# Reshaping a minibinder around a tryptophan on a PepSY domain

A tryptophan, with its broad indole ring, was the most distinctive residue of this site on a PepSY domain-containing protein from Planctomycetota. It sat on a surface made mostly of strands, among arginines and nonpolar side chains, facing a 91-residue minibinder. All structures and binding effects described here were predicted by computer, not measured.

Target sequence: MAAQKQEEKHPDHDKPVHPQMNGIVGEQVMHQLGQPSGLLRVQVRKLWEDRYRVNIFVGVDAACATVAHSYFLVVDGEGKIVASTPKITRKY

Starting binder: SKLYEAMEELQYKIAGYINEAGKATGMYFVHQGLLILTITDKNGKVTVVVIKKSLSKSKVKKIYKKLFNKYLKNNPRMKKLFKKAMKKFDQ

Predicted starting complex, target first:
């Protein structure tokens, strides 16, 4: 339905179908890694087929953000992480 | 710019190709307008590749071809994907 939508900028949400998979993947990474102090953004990008990059940005604000962790992932058709490089280990 | 956006997209893919080929770990991110790829080998040695907005398309292609020769050319599937991505980048 239509609740409207219209927001002004939707760089990650112009196609609803893809954001759902990105959310599933990002949540799994965070569940395995734990949540770092100063978490600013979990960036999920589909690369090709079933391969993804997830970057975890941390910092006191966006101007000081750094990438604390970066993972290359293989996922299955349900979005479950099958392999990661580097391996995801709990750090928090 | 249109060229910078194409470089960003291709560099994300190249980092993934390097990881999939399995000889090193690539990490890619954007920081302060710079496209930064770090590549960590099995011994923990880090190579950093930085692409500035001012680099020409020709110089960027030379950088990516060097990465291909070092990390991807002996993996048939990644070689195929890299060549397809470079062809698209040249359009």
């Amino acid at each position: 339905m239509a609740a409207q939508k219209q927001e002004e900028k939707h760089p990650d949400h112009d196609k609803p179908v893809h954001p759902q998979m990105n959310g599933i993947v990002g949540e799994q990474v965070m569940h395995q890694l734990g949540q770092p102090s100063g978490l600013l953004r979990v960036q999920v990008r589909k690369l090709w087929e079933d391969r993804y990059r997830v970057n975890i940005f941390v910092g006191v604000d966006a101007a000081c953000a750094t990438v604390a962790h970066s993972y290359f992932l293989v996922v299955d058709g349900e979005g479950k992480i099958v392999a990661s490089t580097p391996k995801i280990t709990r750090k928090y | 710019s249109k060229l910078y956006e194409a470089m960003e997209e291709l560099q994300y893919k190249i980092a993934g190709y390097i990881n999939e080929a399995g000889k090193a770990t690539g990490m890619y991110f954007v920081h302060q307008g710079l496209l930064i790829l770090t590549i960590t080998d099995k011994n923990g040695k880090v190579t950093v590749v930085v692409i500035k907005k001012s680099l020409s398309k020709s110089k960027v292609k030379k950088i990516y071809k060097k990465l291909f020769n070092k990390y991807l050319k002996n993996n048939p599937r990644m070689k195929k994907l890299f060549k397809k991505a470079m062809k698209k980048f040249d359009q």

Every swap was made in the binder, and each trial was built on and compared with the running best, initially the starting design. Residues belong to the binder unless marked as the target's.

## Trial 1

The swaps were Y to E at position 12 and A to W at position 15, both in the first helix. Y12 had hydrogen-bonded to target Q43 and rested against target R45, L47 and R53, while A15 only grazed R53.

The predicted effect was strongly negative, and no reliable binding arrangement emerged. Glutamate might have seemed suited to the arginines, but it probably could not replace a ring lying across them. The bulky tryptophan may also have crowded the interface.

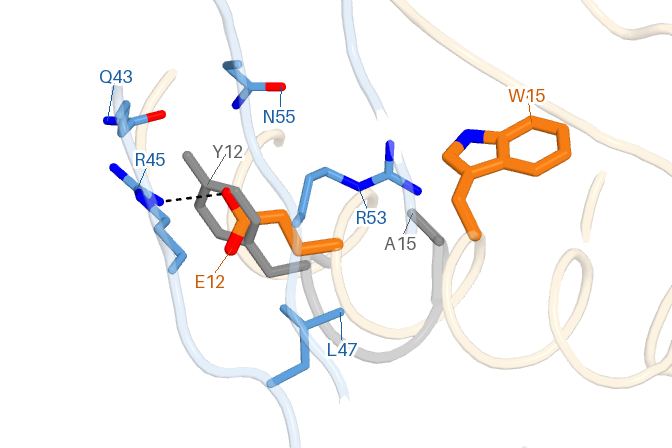
Y to E at position 12 and A to W at position 15 near target Q43, R45, L47 and R53, with old side chains gray, new ones orange and target residues blue. Each close-up shows one of several predicted models, with close polar atoms joined by dashes; the text counts only contacts that most of the models share.

## Trial 2

This trial combined M to D at position 27, in the first strand, with L to K at position 81, in the third helix. M27 had leaned on target S70, and L81 on the target's tryptophan, W48.

A large predicted loss followed, with the binder's placement uncertain. Aspartate is short, charged and a poor strand former, which made it a plausible culprit, although the swaps were not separated.

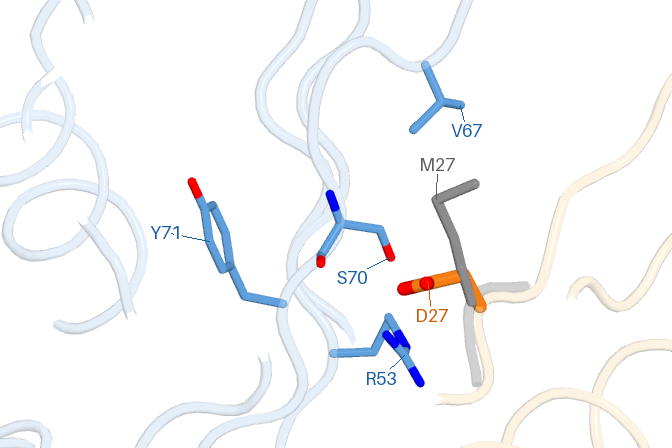
M to D at position 27, overlaid on the earlier pose, near target R53, V67 and S70.

## Trial 3

The first helix received K to L at position 13 and A to D at position 15, and the third helix R to K at position 77. K13 had brushed target L47 and W48, and A15 target R53. R77 had formed a salt bridge with target E49, close to the like-charged target R51.

The variant was far inferior by the score and had no dependable pose. Lysine preserved the charge at 77, so suspicion fell more on placing a carboxylate at 15, where it might have been partly buried.

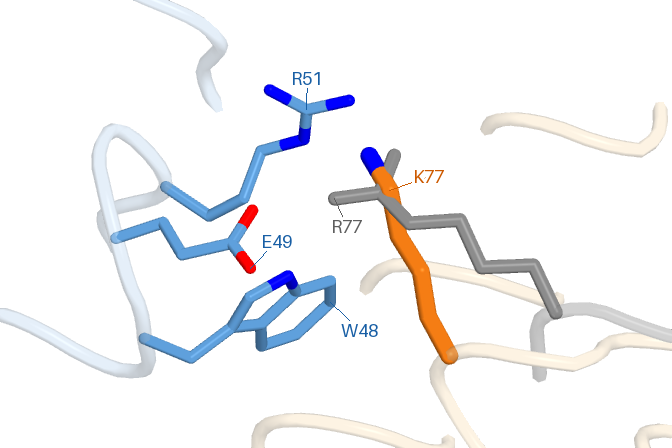
R to K at position 77, overlaid on the earlier pose, near target W48, E49 and R51.

## Trial 4

Here the swaps were Y to D at position 12 and M to Y at position 27. The old tyrosine had covered target R45, L47 and R53 and bonded to target Q43; the methionine had touched target S70.

The predicted effect was sharply negative, leaving no trustworthy complex. As in trial 1, an acid had replaced the ring at 12, suggesting that this patch needed surface coverage more than opposite charge.

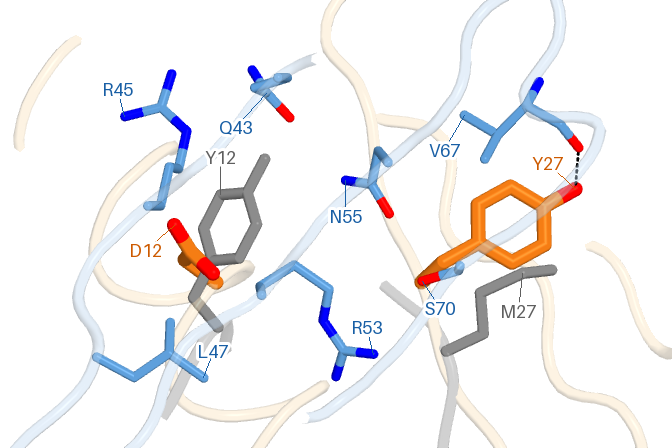
Y to D at position 12 and M to Y at position 27, with target R45, L47, R53 and S70.

## Trial 5

N to Y at position 19, in the first helix, came with M to D at position 78 and L to R at position 81, in the third. N19 had lain against target F72, and both M78 and L81 against target W48.

The result was a large predicted loss, without a credible pose. Charging two neighbors of the indole at once may have spoiled its nonpolar surroundings, though the larger residue at 19 could also have interfered.

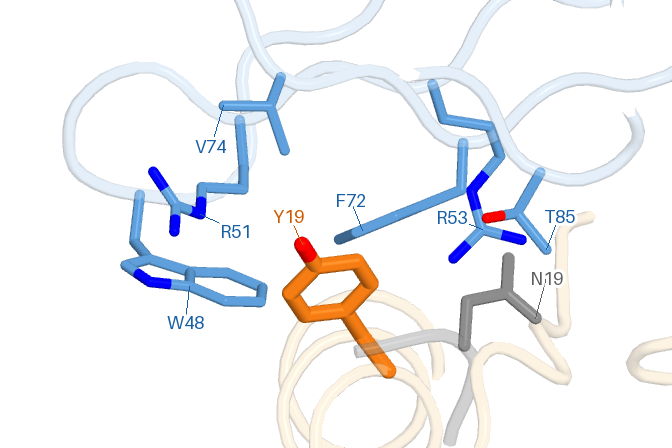
N to Y at position 19 near target R53, F72 and T85.

## Trial 6

The swaps were A to L at position 15, G to A at position 16 and F to K at position 29. A15 had skimmed target R53, and G16 target L47, W48, R53 and F72. In the first strand, F29 had pressed on target V67.

This design was much inferior by the score, and its docking was unresolved. Small residues at 15 and 16 probably let the helix approach closely, so added bulk could have held it off.

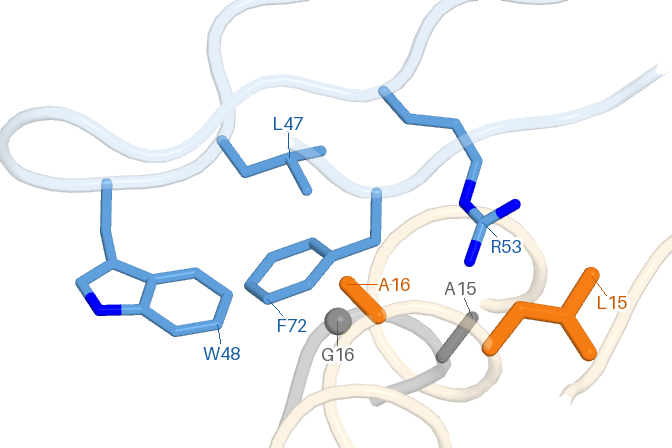
A to L at position 15 and G to A at position 16 beside target L47, W48, R53 and F72.

## Trial 7

E to K at position 9 was paired with L to F at position 81. E9, in the first helix, had made a salt bridge with target R45, and L81 had contacted target W48.

The predicted effect was heavily negative, with no convincing placement. Lysine may have repelled the arginine, or the rigid phenyl ring may have fitted poorly beside the tryptophan.

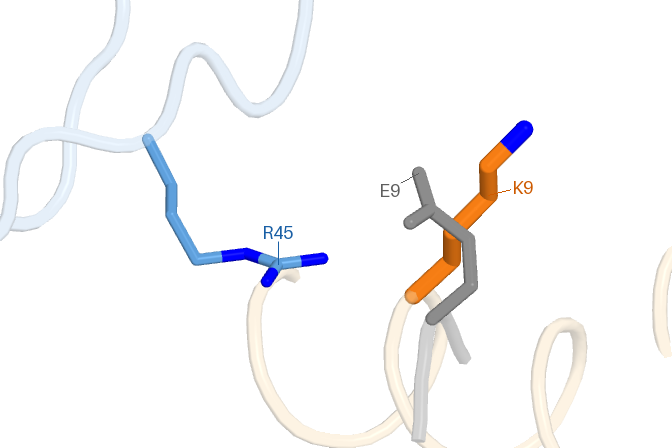
E to K at position 9, overlaid on the earlier pose, near target R45.

## Trial 8

This trial made Y to F at position 12 and L to K at position 81. Y12 had spanned target R45, L47 and R53 and hydrogen-bonded to target Q43, while L81 had met target W48.

A large predicted gain made this the running best, and both swaps were carried forward. F12 kept the packing without the hydrogen bond, and K81 still lay against W48, plausibly through its hydrocarbon stem. The salt bridge from R77 to target E49 disappeared.

The ring at 12 thus seemed more important than its hydroxyl, but the contacts did not explain the gain or assign it to either swap. Lysine's tolerance at 81 also pointed toward D27 as the trouble in trial 2.

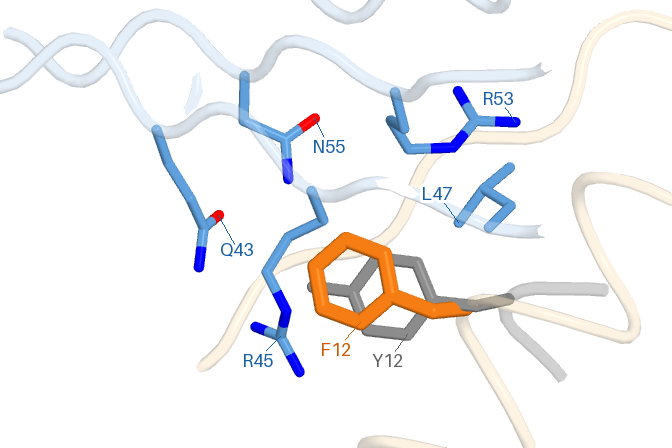
Y to F at position 12 among target Q43, R45, L47 and R53.

## Trial 9

The swaps were G to A at position 16 and Y to D at position 17 in the first helix, plus G to V at position 26 in the first strand. G16 had lightly touched target L47, W48, R53 and F72. Y17 had packed against W48, and the backbone of G26 had hydrogen-bonded to R53.

The predicted effect was severely negative, and no pose could be trusted. W48 was deprived of an aromatic partner, and side chains at the two glycines may have obstructed close approach.

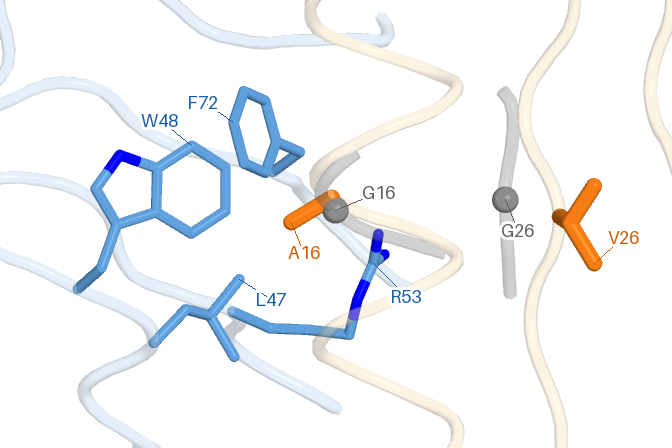
G to A at position 16 and G to V at position 26, overlaid on the earlier pose, near target L47, W48, R53 and F72.

## Trial 10

E to V at position 8, in the first helix, joined Y to I at position 28 and F to L at position 29. In the running best, E8 only grazed target R45, and Y28 target Q43, N55 and V67. F29 rested on V67.

The variant was superior by the score and became the running best, keeping all three swaps. I28 took over packing on V67, L29 settled against target R53, and the salt bridge between R77 and target E49 returned. V8 remained marginal. Isoleucine favors strands, and the two aliphatic side chains may have fitted this surface better than rings, though no swap was isolated.

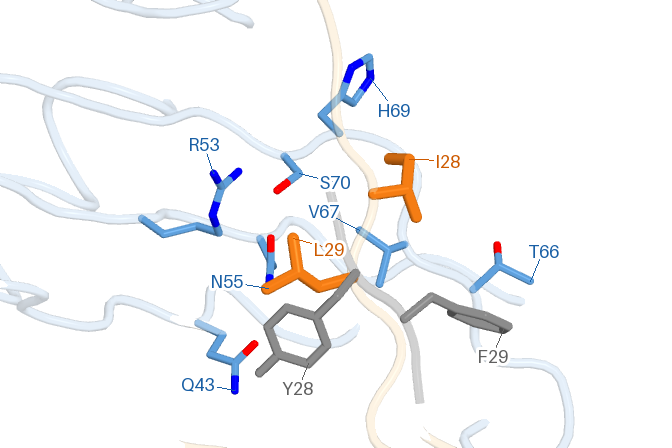
Y to I at position 28 and F to L at position 29 with target R53, N55 and V67.

## Trial 11

The swaps were A to K at position 24, in a loop, and R to P at position 77. A24 had just reached target T85, and R77 had paired with target E49 near target R51.

A large predicted loss came with a shifted pose. K24 still only brushed T85, and P77 held no steady contact. M27 gained packing on target S70, but E20 left target F72 and I28 left target V67. Proline removed the charge and may have distorted the third helix.

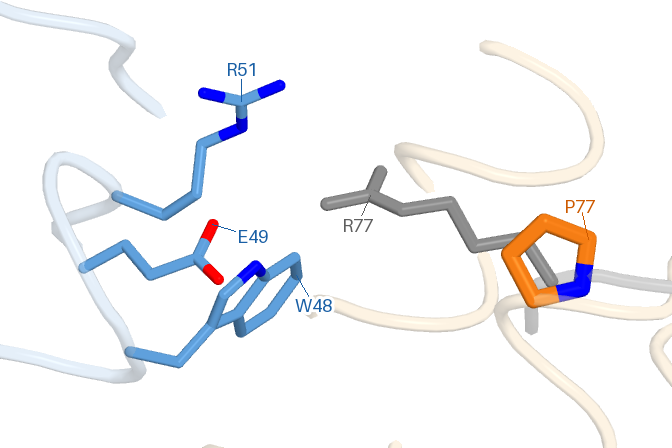
R to P at position 77 near target W48, E49 and R51.

## Trial 12

G to F at position 16 was combined with M to E at position 27. G16 had sat lightly against target L47, W48, R53 and F72, and M27 now only skimmed target R53 and S70.

By the score this was far inferior, with no reliable complex. The sparse contacts of glycine probably marked a tight space rather than a pocket with room for a ring. The acid at 27 may have added to the cost.

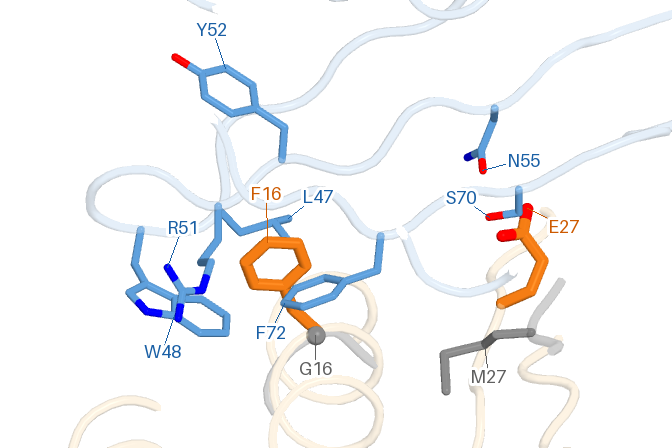
G to F at position 16 and M to E at position 27, overlaid on the earlier pose, near target L47, W48, S70 and F72.

## Trial 13

This trial made N to D at position 19 and L to K at position 29. N19 had hydrogen-bonded to target R53 and packed on target F72, while L29 had leaned on R53.

The predicted effect was strongly negative, even though D19 formed a salt bridge with R53 and kept F72. K29 moved to target V67, M27 gained packing on V67 and target S70, and the G26 backbone bonded to R53. However, I28 lost V67 and R77 lost target E49. The new ion pair may not have repaid this rearrangement.

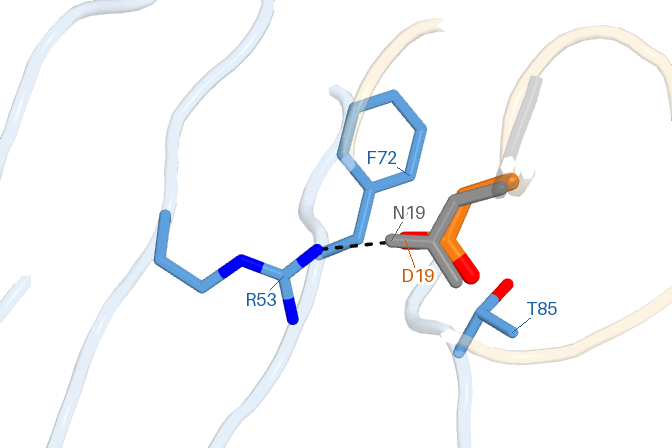
N to D at position 19 with target R53, F72 and T85.

## Trial 14

The swaps were E to Y at position 20, M to I at position 27 and L to H at position 29. E20, in the first helix, had packed on target W48 and F72 and formed a salt bridge with target R51. M27 had grazed target R53 and S70, and L29 had rested on R53.

The predicted loss was large, and the pose indeterminate. Tyrosine could not supply glutamate's charge, a likely cost alongside the altered strand.

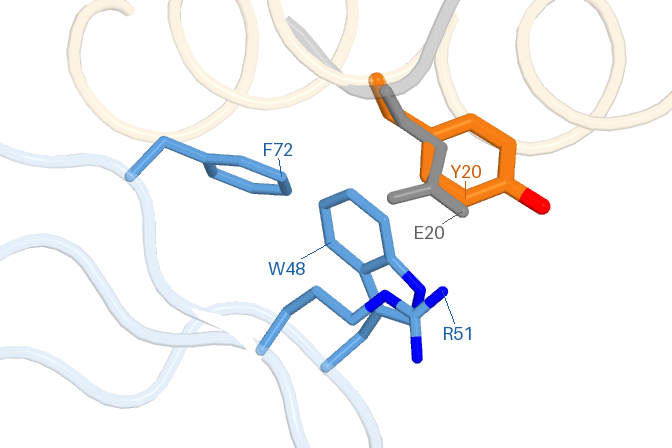
E to Y at position 20 near target W48, R51 and F72.

## Trial 15

V to I at position 8 accompanied A to P at position 24. Both old residues had been peripheral, V8 brushing target R45 and A24 target T85.

The design proved much inferior by the score. I8 stayed marginal, P24 had no lasting contact, and L29 came off target R53, although K81 gained a salt bridge with target E49. Proline may have constrained the loop leading into the strand, but the contacts hardly explained so large a drop.

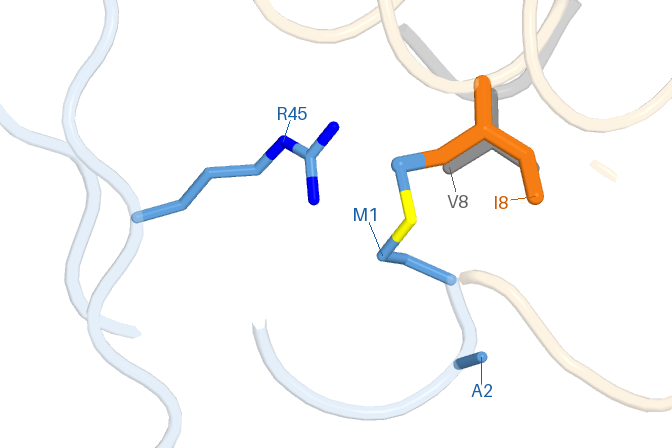
V to I at position 8 near target M1, A2 and R45.

## Trial 16

The first helix took E to Y at position 9, A to W at position 15 and E to D at position 20. E9 had by now only grazed target R45, and A15 target R53. E20 had paired with target R51 while touching target W48 and F72.

The predicted effect was deeply negative, with no dependable placement. Aspartate kept the charge but perhaps lacked the reach, and tryptophan at 15 again risked crowding.

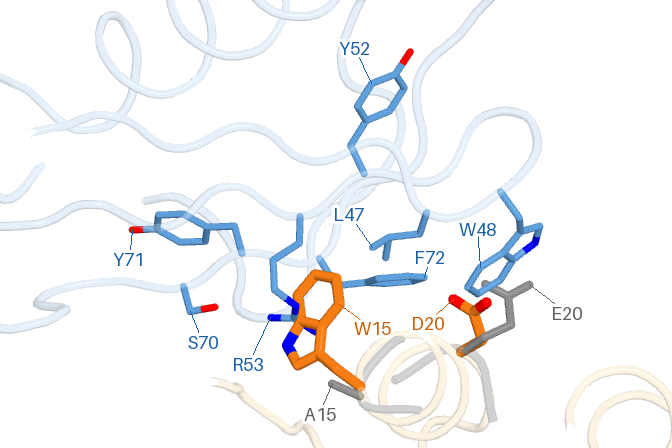
A to W at position 15 and E to D at position 20, overlaid on the earlier pose, near target W48, R53 and F72.

## Trial 17

The swaps were E to P at position 20 and L to A at position 29. E20 had engaged target W48, R51 and F72, and L29 target R53.

A large predicted loss resulted, and the binder found no credible pose. Proline removed the acid and probably disturbed the helix, while alanine offered R53 little surface.

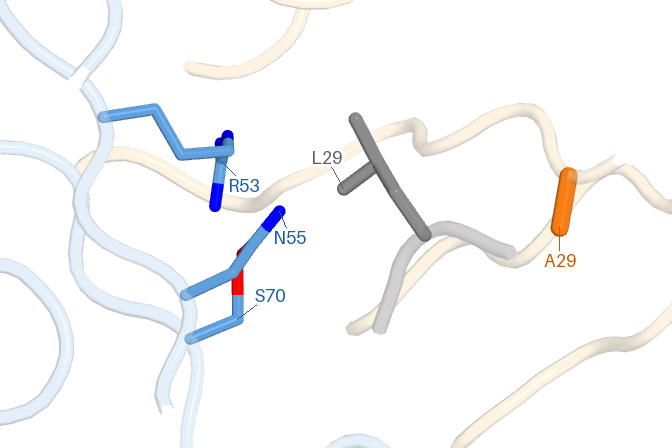
L to A at position 29, overlaid on the earlier pose, near target R53, N55 and S70.

## Trial 18

A to D at position 24 came with T to L at position 25, where the loop met the first strand. Both old residues had lightly touched target T85, and T25 also target P86.

The variant was far inferior by the score. Both new residues merely brushed T85, while L29 lost target R53 and R77 lost target E49. The local contacts explained little, though this junction may have helped position the strand.

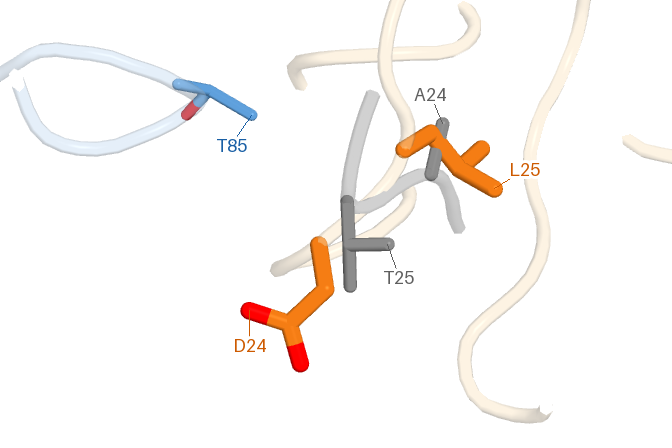
A to D at position 24 and T to L at position 25 beside target T85.

## Trial 19

The swaps were N to D at position 19, I to Y at position 28 and H to I at position 31. N19 had bonded to target R53 and touched target F72. In the first strand, I28 had packed on target V67 and H31 had hydrogen-bonded to target Q43.

The predicted effect was strongly negative. D19 again paired with R53 and kept F72, Y28 made a backbone hydrogen bond to target N55, and I31 only grazed target A65. G26 regained its backbone bond to R53 and M27 packed on V67 and target S70, but L29 lost R53 and R77 lost target E49. The resemblance to trial 13 suggested that D19 favored a poorer arrangement, though it was never tried alone.

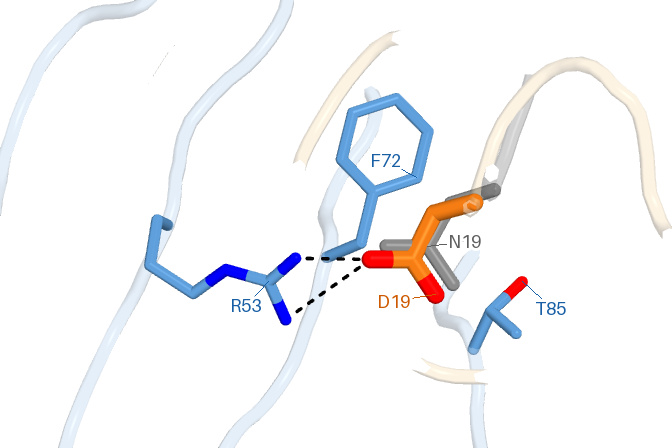
N to D at position 19 near target R53, F72 and T85.

## What the target favors

The overall best came from trial 10 and carried V8, F12, I28, L29 and K81. It was far superior to the start by the score, with a confidently predicted interface.

Final binder: SKLYEAMVELQFKIAGYINEAGKATGMILVHQGLLILTITDKNGKVTVVVIKKSLSKSKVKKIYKKLFNKYLKNNPRMKKKFKKAMKKFDQ

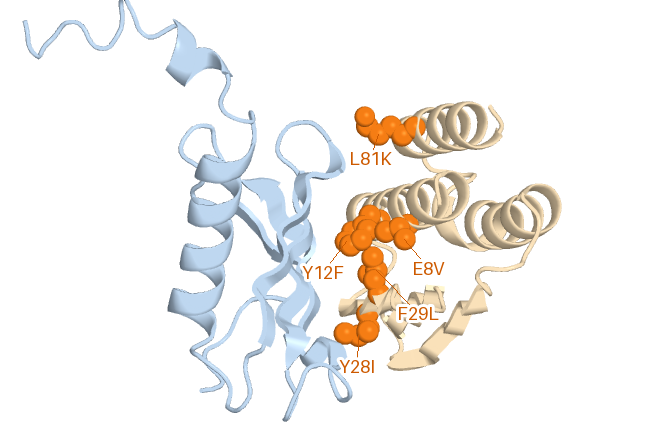
The whole final complex, with the target pale blue, the binder pale orange and side chains that differ from the start as orange spheres.

The predictions favor surrounding target W48 with hydrocarbon surface: a ring at 17, methionine at 78, and the stems of E20 and K81. They also favor phenylalanine at 12 across target R45, L47 and R53, and aliphatic residues at 28 and 29 against target V67 and R53.

The favored polar partners are glutamate at 20 for target R51, neutral asparagine at 19 for target R53 beside target F72, and histidine at 31 for target Q43. Arginine at 77 suits target E49, although one predicted gain came without that salt bridge.

Since swaps always came in groups, the warnings are inferences. The predictions favor keeping 15, 16, 24 and 26 small, retaining methionine at 27, and avoiding proline at 20, 24 and 77. Despite the target's arginines, they discourage new acids at 12, 19 and 27.